Shaping a Minibinder for Ribosomal Silencing Factor RsfS

The target is RsfS from Bacillota, a ribosomal silencing factor that keeps the bacterial ribosome's two subunits from joining. The site combines strands bearing hydrophobic and acidic side chains with neighbouring loops and a helical stretch.

Target sequence: MSERPLSEDKDSRELATEIAGVLVEGKAKDVTVLDVKGITLISDYFVIASGRSSTQVKALARRVLENIDTSRKVHVEGEDLGVWVLLDYGDVIVHVFRDTERAFYGLERLWGDAEKIEVRQPETN

The starting binder, a helical protein of 84 residues: MKEFLKEIEELFKEAREAEDEELGDLVEKVIKLLERFKSGDKEVDEKADKFIEEVKENLSNNKPLFMAFLRAVKRFFEEVEKNQ

Here is the predicted structure of the unmutated complex.
């Protein structure tokens, strides 16, 4: 039988990269993937992105949920306010922030020793 | 085990309502929960200690990371439950 859900076999690095791609297609700013495996107990990968407004943050989070096919339970925090939304895919944690909240929390600085996985992004600010 | 899973869910609810400046009390609660979770099993107790160490170092003023940390603690409890 070849009709198995593809997401059940998906490697967490591959999942993180796929999510980052969806965010880039959705016009998120500064999409970054951090390999935190062995550095924190929280997860294996963080995917971090910015939206320009609360409306865009919510839209980006929804875009990921609608376009990522996975059998994993996904937990969502913060969607109502849209200042920061967390999507918990287990081994991959997605953070979509407004610009000000991303700068304030500074997750990339906290994990400065983490490998950054290259994500192709359009040239925009 | 069901009590621990209930308690971690209650911490999620408290954290949703907390400001960053209020996380210190919640950090202490999760440390106590992890200390109570230790059973004498060496592997479990060592991992619980690693969670305790991590929450002390990086998370007391960063709500996004604290919320993600609580998800990881719940998964740890669930993994131990599956092996019992």
């Amino acid at each position: 039988m070849s009709e198995r859900p593809l997401s059940e076999d998906k490697d967490s690095r591959e999942l993180a990269t796929e999510i980052a791609g969806v965010l880039v297609e959705g016009k998120a700013k500064d999409v970054t993937v951090l390999d935190v495996k062995g550095i924190t107990l929280i997860s294996d990968y963080f995917v971090i992105a910015s939206g320009r407004s609360s409306t865009q943050v919510k839209a980006l989070a929804r875009r990921v949920l609608e376009n990522i096919d996975t059998s994993r339970k996904v937990h969502v925090e913060g969607e109502d306010l849209g200042v920061w939304v967390l999507l918990d895919y287990g081994d991959v944690i997605v953070h979509v922030f407004r610009d000000t909240e991303r700068a304030f929390y500074g997750l990339e600085r906290l994990w400065g020793d983490a490998e950054k996985i290259e994500v192709r992004q359009p040239e925009t600010n | 085990m069901k009590e621990f899973l209930k308690e971690i869910e209650e911490l999620f609810k408290e954290a949703r309502e907390a400001e960053d400046e209020e996380l210190g009390d919640l950090v202490e609660k999760v440390i106590k929960l992890l200390e109570r979770f230790k059973s004498g099993d060496k592997e479990v107790d060592e991992k619980a200690d690693k969670f305790i160490e991590e929450v002390k170092e990086n998370l007391s003023n960063n709500k996004p990371l604290f919320m993600a940390f609580l998800r990881a603690v719940k998964r740890f409890f669930e993994e131990v439950e599956k092996n019992q």

The target's strands supply Glu77, Trp84, Leu86 and Asp88, a loop supplies Thr40, Leu41 and Ile42, and a helix supplies Tyr105. Every structure here, and whether each change helps or hurts binding, comes from computation and has not been checked by experiment. Each candidate makes one or more swaps in the baseline, the best binder so far.

Problem. Leu5, in the binder's first helix, has no lasting contact with the target. What does Leu5Phe do?

Solution. It is expected to enhance affinity, and Phe5 enters the baseline. The new ring makes no lasting target contact either. It may improve packing within the binder, but the interface offers no explanation.

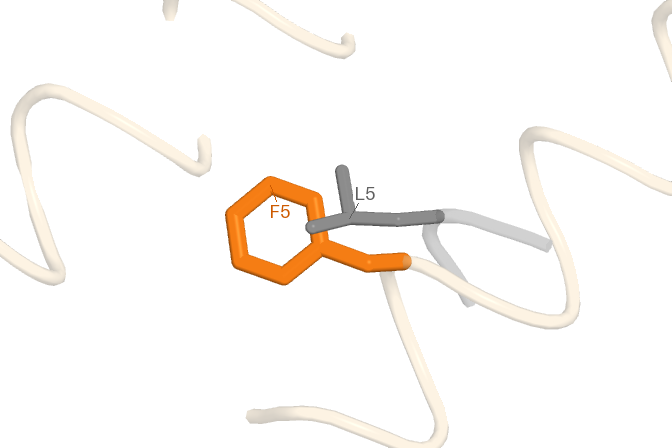
Leu5Phe, with the old side chain gray and the new one orange; target residues, blue in close-ups, are too distant to appear here. Here and below, any dashes link polar atoms that lie close in one sampled model; the text follows the consensus of the predictions, so the two can differ.

Problem. Binder Val44 in helix 3 and Ser60 in a loop do not engage the target, while Arg71 in helix 4 rests against target His75 and Asp88. How do Val44Ile, Ser60Lys and Arg71His fare together?

Solution. By the model, this candidate is more likely to bind, and all three swaps are kept. His71 retains both neighbours and adds a hydrogen bond to target Glu77, while Ile44 and Lys60 stay off the interface. Binder Lys47 now meets target Leu41, and binder Ala68 meets target Ile42. The hydrogen bond may contribute, but no swap can be credited alone.

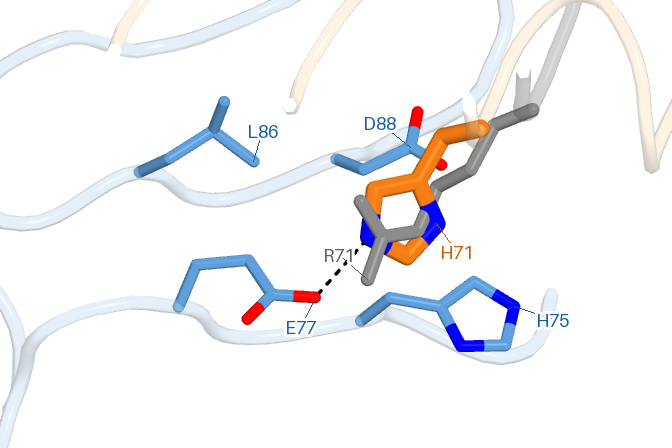
Arg71His beside target His75, Glu77, Leu86 and Asp88.

Problem. Met67, in binder helix 4, lies against target Glu77 and Trp84. What follows from Met67Phe?

Solution. Predicted affinity is essentially unchanged, so Met67 stays. The ring touches the same two residues. Nearby contacts shift, with binder Lys63 reaching target Trp84 and binder Ala68 leaving target Ile42, apparently for no net benefit.

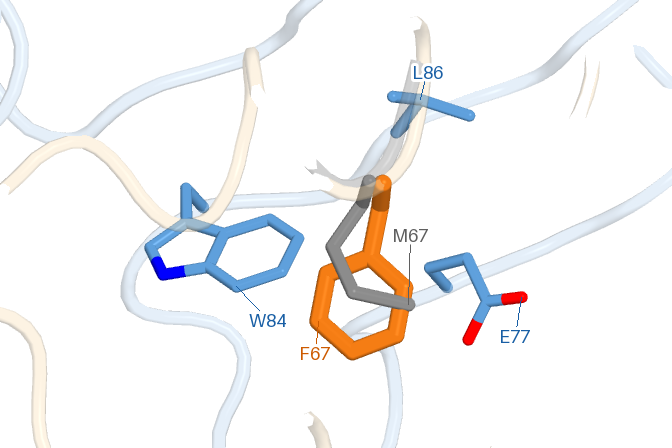
Met67Phe with target Glu77, Trp84 and Leu86.

Problem. Pro64, early in binder helix 4, sits among the target's Trp84, Phe97 and Tyr105. What happens with Pro64Thr?

Solution. The swap is expected to reduce affinity sharply and is dropped. Thr64 touches target Trp84 and Leu86 but loses Phe97 and Tyr105, and binder Asp20 and Asn62 lose their hydrogen bonds to Tyr105. Proline's compact, nonpolar ring probably fits this aromatic cluster in a way that also positions its neighbours.

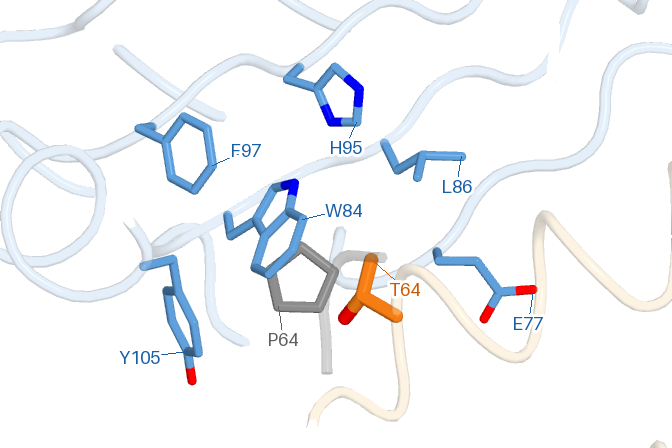
Pro64Thr among target residues including Trp84, Leu86, Phe97 and Tyr105.

Problem. Lys6, in binder helix 1, has no regular partner on the target. Does reversing its charge with Lys6Glu matter?

Solution. The model finds binding about as likely as before, and the baseline stands. Glu6 also lacks a target partner, which may be why either charge serves, although a little packing is lost elsewhere.

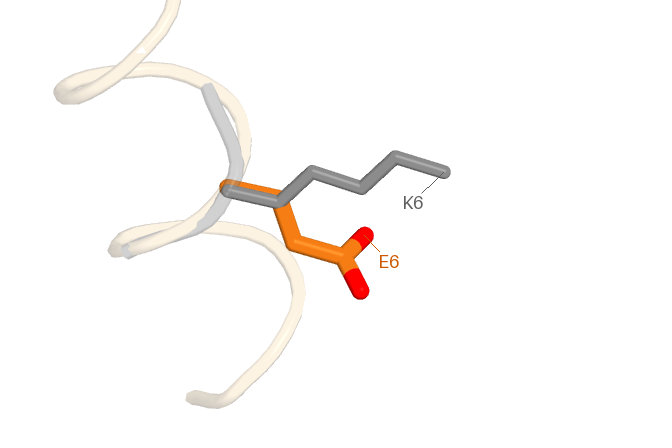
Lys6Glu, with no target residue near enough to draw.

Problem. Binder His71 touches target His75, Glu77 and Asp88, and hydrogen bonds to Glu77. What comes of exchanging one ring for another with His71Phe?

Solution. This candidate is less likely to bind, by the model, so His71 remains. Phe71 keeps those neighbours and adds target Leu86, but its side chain cannot make the hydrogen bond. Between two acidic residues, a polar ring seems worth more than extra hydrophobic contact.

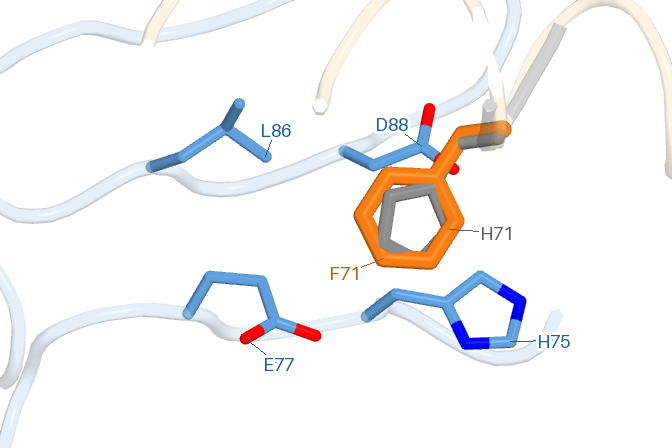
His71Phe with target His75, Glu77, Leu86 and Asp88.

Problem. Return to binder Met67, which leans on target Glu77 and Trp84. How does the branched side chain of Met67Leu compare?

Solution. No real change in affinity is expected, and methionine is retained. Leu67 holds the same partners, with some reshuffling around it. Methionine, phenylalanine and leucine all perform alike, suggesting that this spot accepts hydrophobic side chains of several shapes.

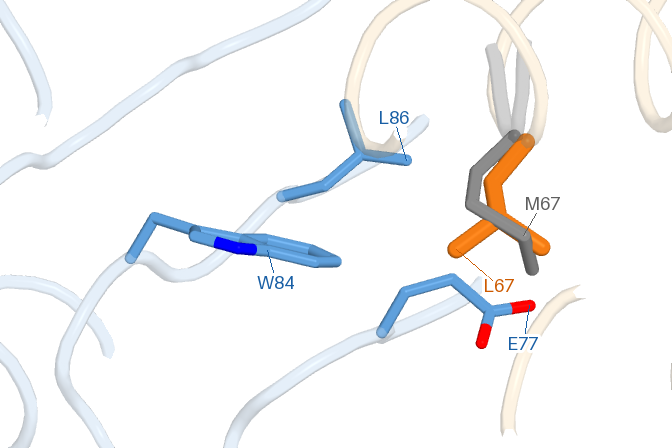
Met67Leu next to target Glu77, Trp84 and Leu86.

Problem. Binder Pro64 contacts the aromatic rings of target Trp84, Phe97 and Tyr105. What if it becomes aromatic itself, through Pro64Trp?

Solution. Binding becomes far less likely in the model, and proline stays. Trp64 lies against target Glu77, Gly78 and Trp84 and hydrogen bonds to the Trp84 backbone, but gives up Phe97 and Tyr105. The bonds from binder Asp20 and Asn62 to Tyr105 vanish again. A small and a large replacement cause similar losses, so proline's particular shape and rigidity probably matter.

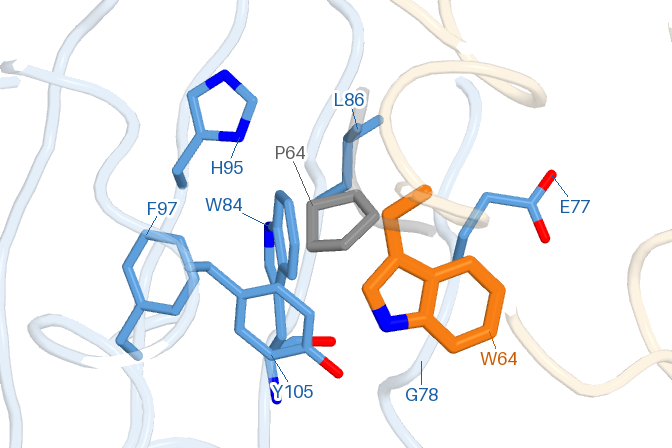
Pro64Trp amid target residues including Glu77, Gly78, Trp84, Phe97 and Tyr105.

Problem. Arg16 reaches from binder helix 1 to form a salt bridge with target Glu77. What is the effect of Arg16Ala?

Solution. It is expected to reduce affinity and is not adopted. Ala16 has no persistent target contact. A short, neutral side chain cannot pair with glutamate, and the missing salt bridge is the likely cost.

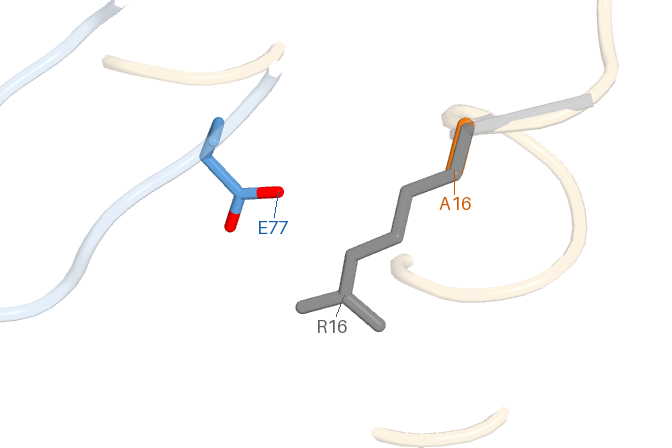
Arg16Ala and target Glu77.

Problem. Binder Asn62, in a loop, touches target Tyr105 and hydrogen bonds to its backbone. In helix 4, binder Phe69 meets target Ile42, while binder Arg75 bonds to the backbones of target Ile42 and Gly90 and pairs with Asp88, though it lies near the target's like-charged Arg72. What do Asn62Ser, Phe69Trp and Arg75Ile do together?

Solution. The model makes this candidate much less likely to bind, and none of the swaps is kept. Ser62 still touches Tyr105 but without the hydrogen bond, Trp69 still meets Ile42, and Ile75 disengages. Losing so many polar links plausibly outweighs any relief from charge repulsion, although the three effects cannot be separated.

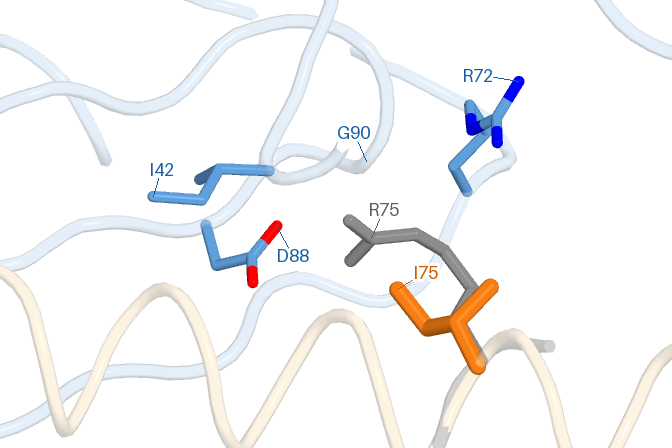
Arg75Ile with target Ile42, Arg72, Asp88 and Gly90.

Problem. Ala68, in binder helix 4, sets its methyl group against target Ile42. Where does Ala68Val lead?

Solution. A large reduction in affinity is expected, so alanine remains. Val68 reaches target Leu86 and Ile93 as well as Ile42, but binder Pro64 loses target Phe97, and binder Leu65 loses target Phe46. The added bulk may wedge the helix out of its seat.

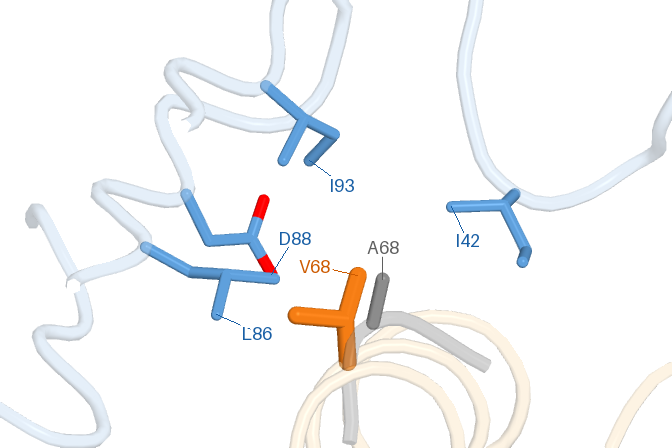
Ala68Val facing target Ile42, Leu86, Asp88 and Ile93.

Problem. Binder Arg16 pairs its charge with target Glu77. How does a small polar residue do there, in Arg16Ser?

Solution. By the model, binding is less likely, and the baseline keeps arginine. Ser16 makes no sustained contact with the target. Binder His71 gains a hydrogen bond to target Asp88, which apparently does not make up for the salt bridge.

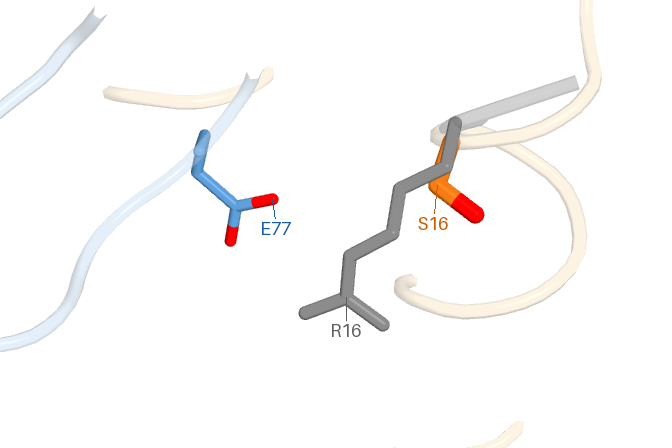
Arg16Ser shown with target Glu77.

Problem. Binder Ala68 touches target Ile42. What does the longer hydrophobic side chain of Ala68Leu bring?

Solution. It is expected to reduce affinity greatly and is discarded. Leu68 contacts target Ile42, Leu86, Ile93 and His95, yet binder Asp20 parts from target Tyr105, and binder Lys47 from target Leu41. As with valine, local gains come with losses farther away, suggesting room for only a very small residue.

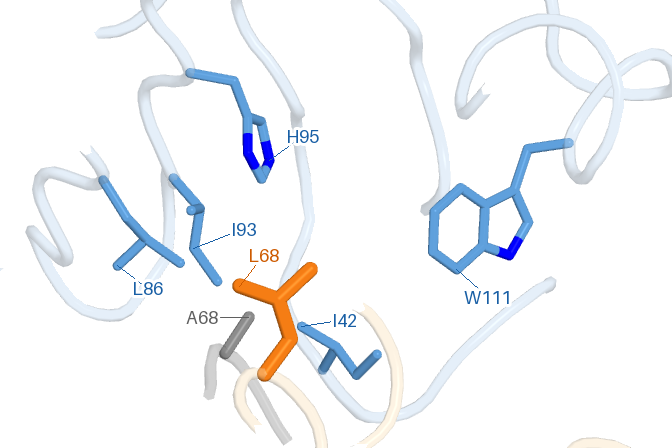
Ala68Leu among target Ile42, Leu86, Ile93, His95 and Trp111.

Problem. Methionine is long and flexible like arginine, but uncharged. What happens when Arg16Met replaces the binder's salt bridge partner for target Glu77?

Solution. The candidate is predicted to be less likely to bind, so Arg16 stays. Met16 only grazes target Glu77, Gly78 and Trp84. Alanine, serine and methionine all fall short, which points to positive charge, beyond length alone, as the useful feature.

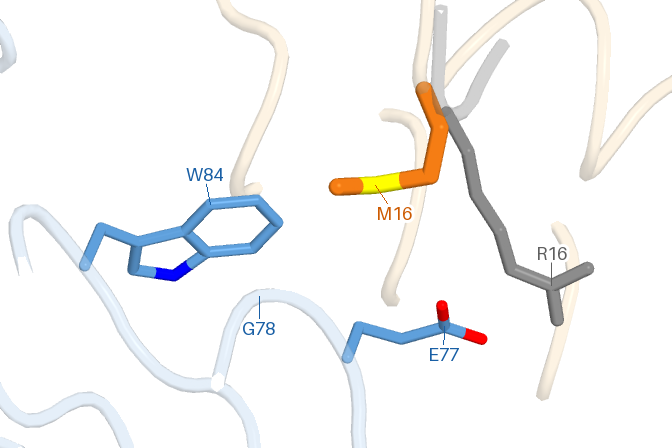
Arg16Met near target Glu77, Gly78 and Trp84.

Problem. Glu54, in binder helix 3, rests on target Thr40 and hydrogen bonds to it and to the Leu41 backbone. What does Glu54Lys do?

Solution. The swap is expected to reduce affinity severely and is left behind. Lys54 instead contacts target Leu110 and bonds to its backbone, while binder Leu65 loses target Phe46 and Trp111, and binder Ala68 loses target Ile42. Lysine's charged amine cannot accept hydrogen bonds as glutamate does, so the binder probably loses its anchor on this loop and shifts.

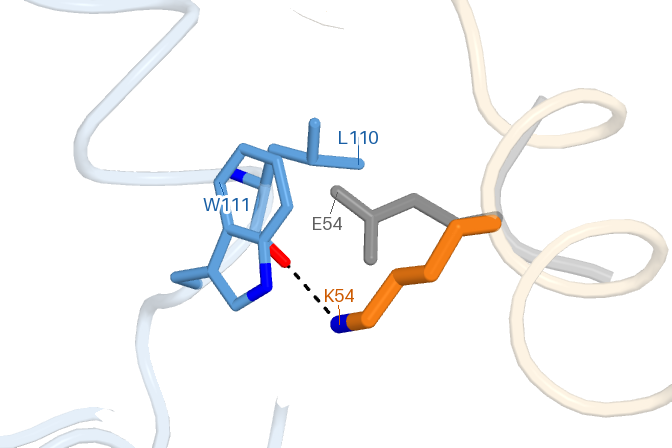
Glu54Lys with target Leu110 and Trp111, the old binder overlaid on the new pose.

Problem. Val55, in binder helix 3, makes no consistent contact with the target. What results from Val55Ala?

Solution. This is expected to enhance affinity, and Ala55 joins the baseline. It too stays clear of the target, while binder Lys47 loses target Leu41 and binder Leu65 loses target Phe46. These contacts do not explain the gain; perhaps the binder's helices settle together differently.

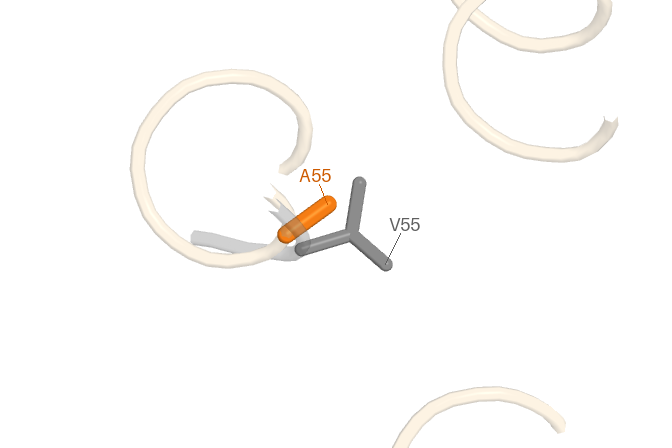
Val55Ala, with no target residue close enough to show.

The best design overall carries Leu5Phe, Val44Ile, Val55Ala, Ser60Lys and Arg71His. By the model, it is far more likely to bind than the starting binder, and its interface is predicted with confidence.

Final sequence: MKEFFKEIEELFKEAREAEDEELGDLVEKVIKLLERFKSGDKEIDEKADKFIEEAKENLKNNKPLFMAFLHAVKRFFEEVEKNQ

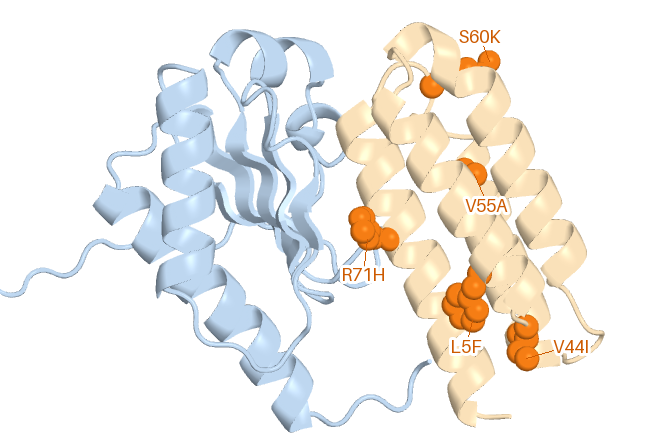
The whole final complex, with the target pale blue, the binder pale orange and side chains that differ from the start as orange spheres.

What, then, does RsfS want from a binder? The predictions favor a closely fitted hydrophobic face on helix 4. Binder position 64 calls for proline against target Trp84, Phe97 and Tyr105, and position 68 for a small alanine against target Ile42, which binder Leu65, Phe69 and Ala72 also touch. Position 67 accepts methionine, leucine or phenylalanine.

Around that face, the predictions favor matched polar groups: binder Arg16 for the charge of target Glu77, binder His71 for hydrogen bonds to target Glu77 and Asp88, and binder Glu54 for target Thr40 and Leu41. Binder Asn62 and Arg75, which bond to the target's backbone, look worth keeping, though the evidence comes from a combined change. Swaps away from the interface, such as Leu5Phe and Val55Ala, can also raise predicted affinity. The model argues against replacing the proline, adding bulk at 68, removing the charge at 16, making 71 nonpolar or reversing the charge at 54, even when the new side chain touches more of the target.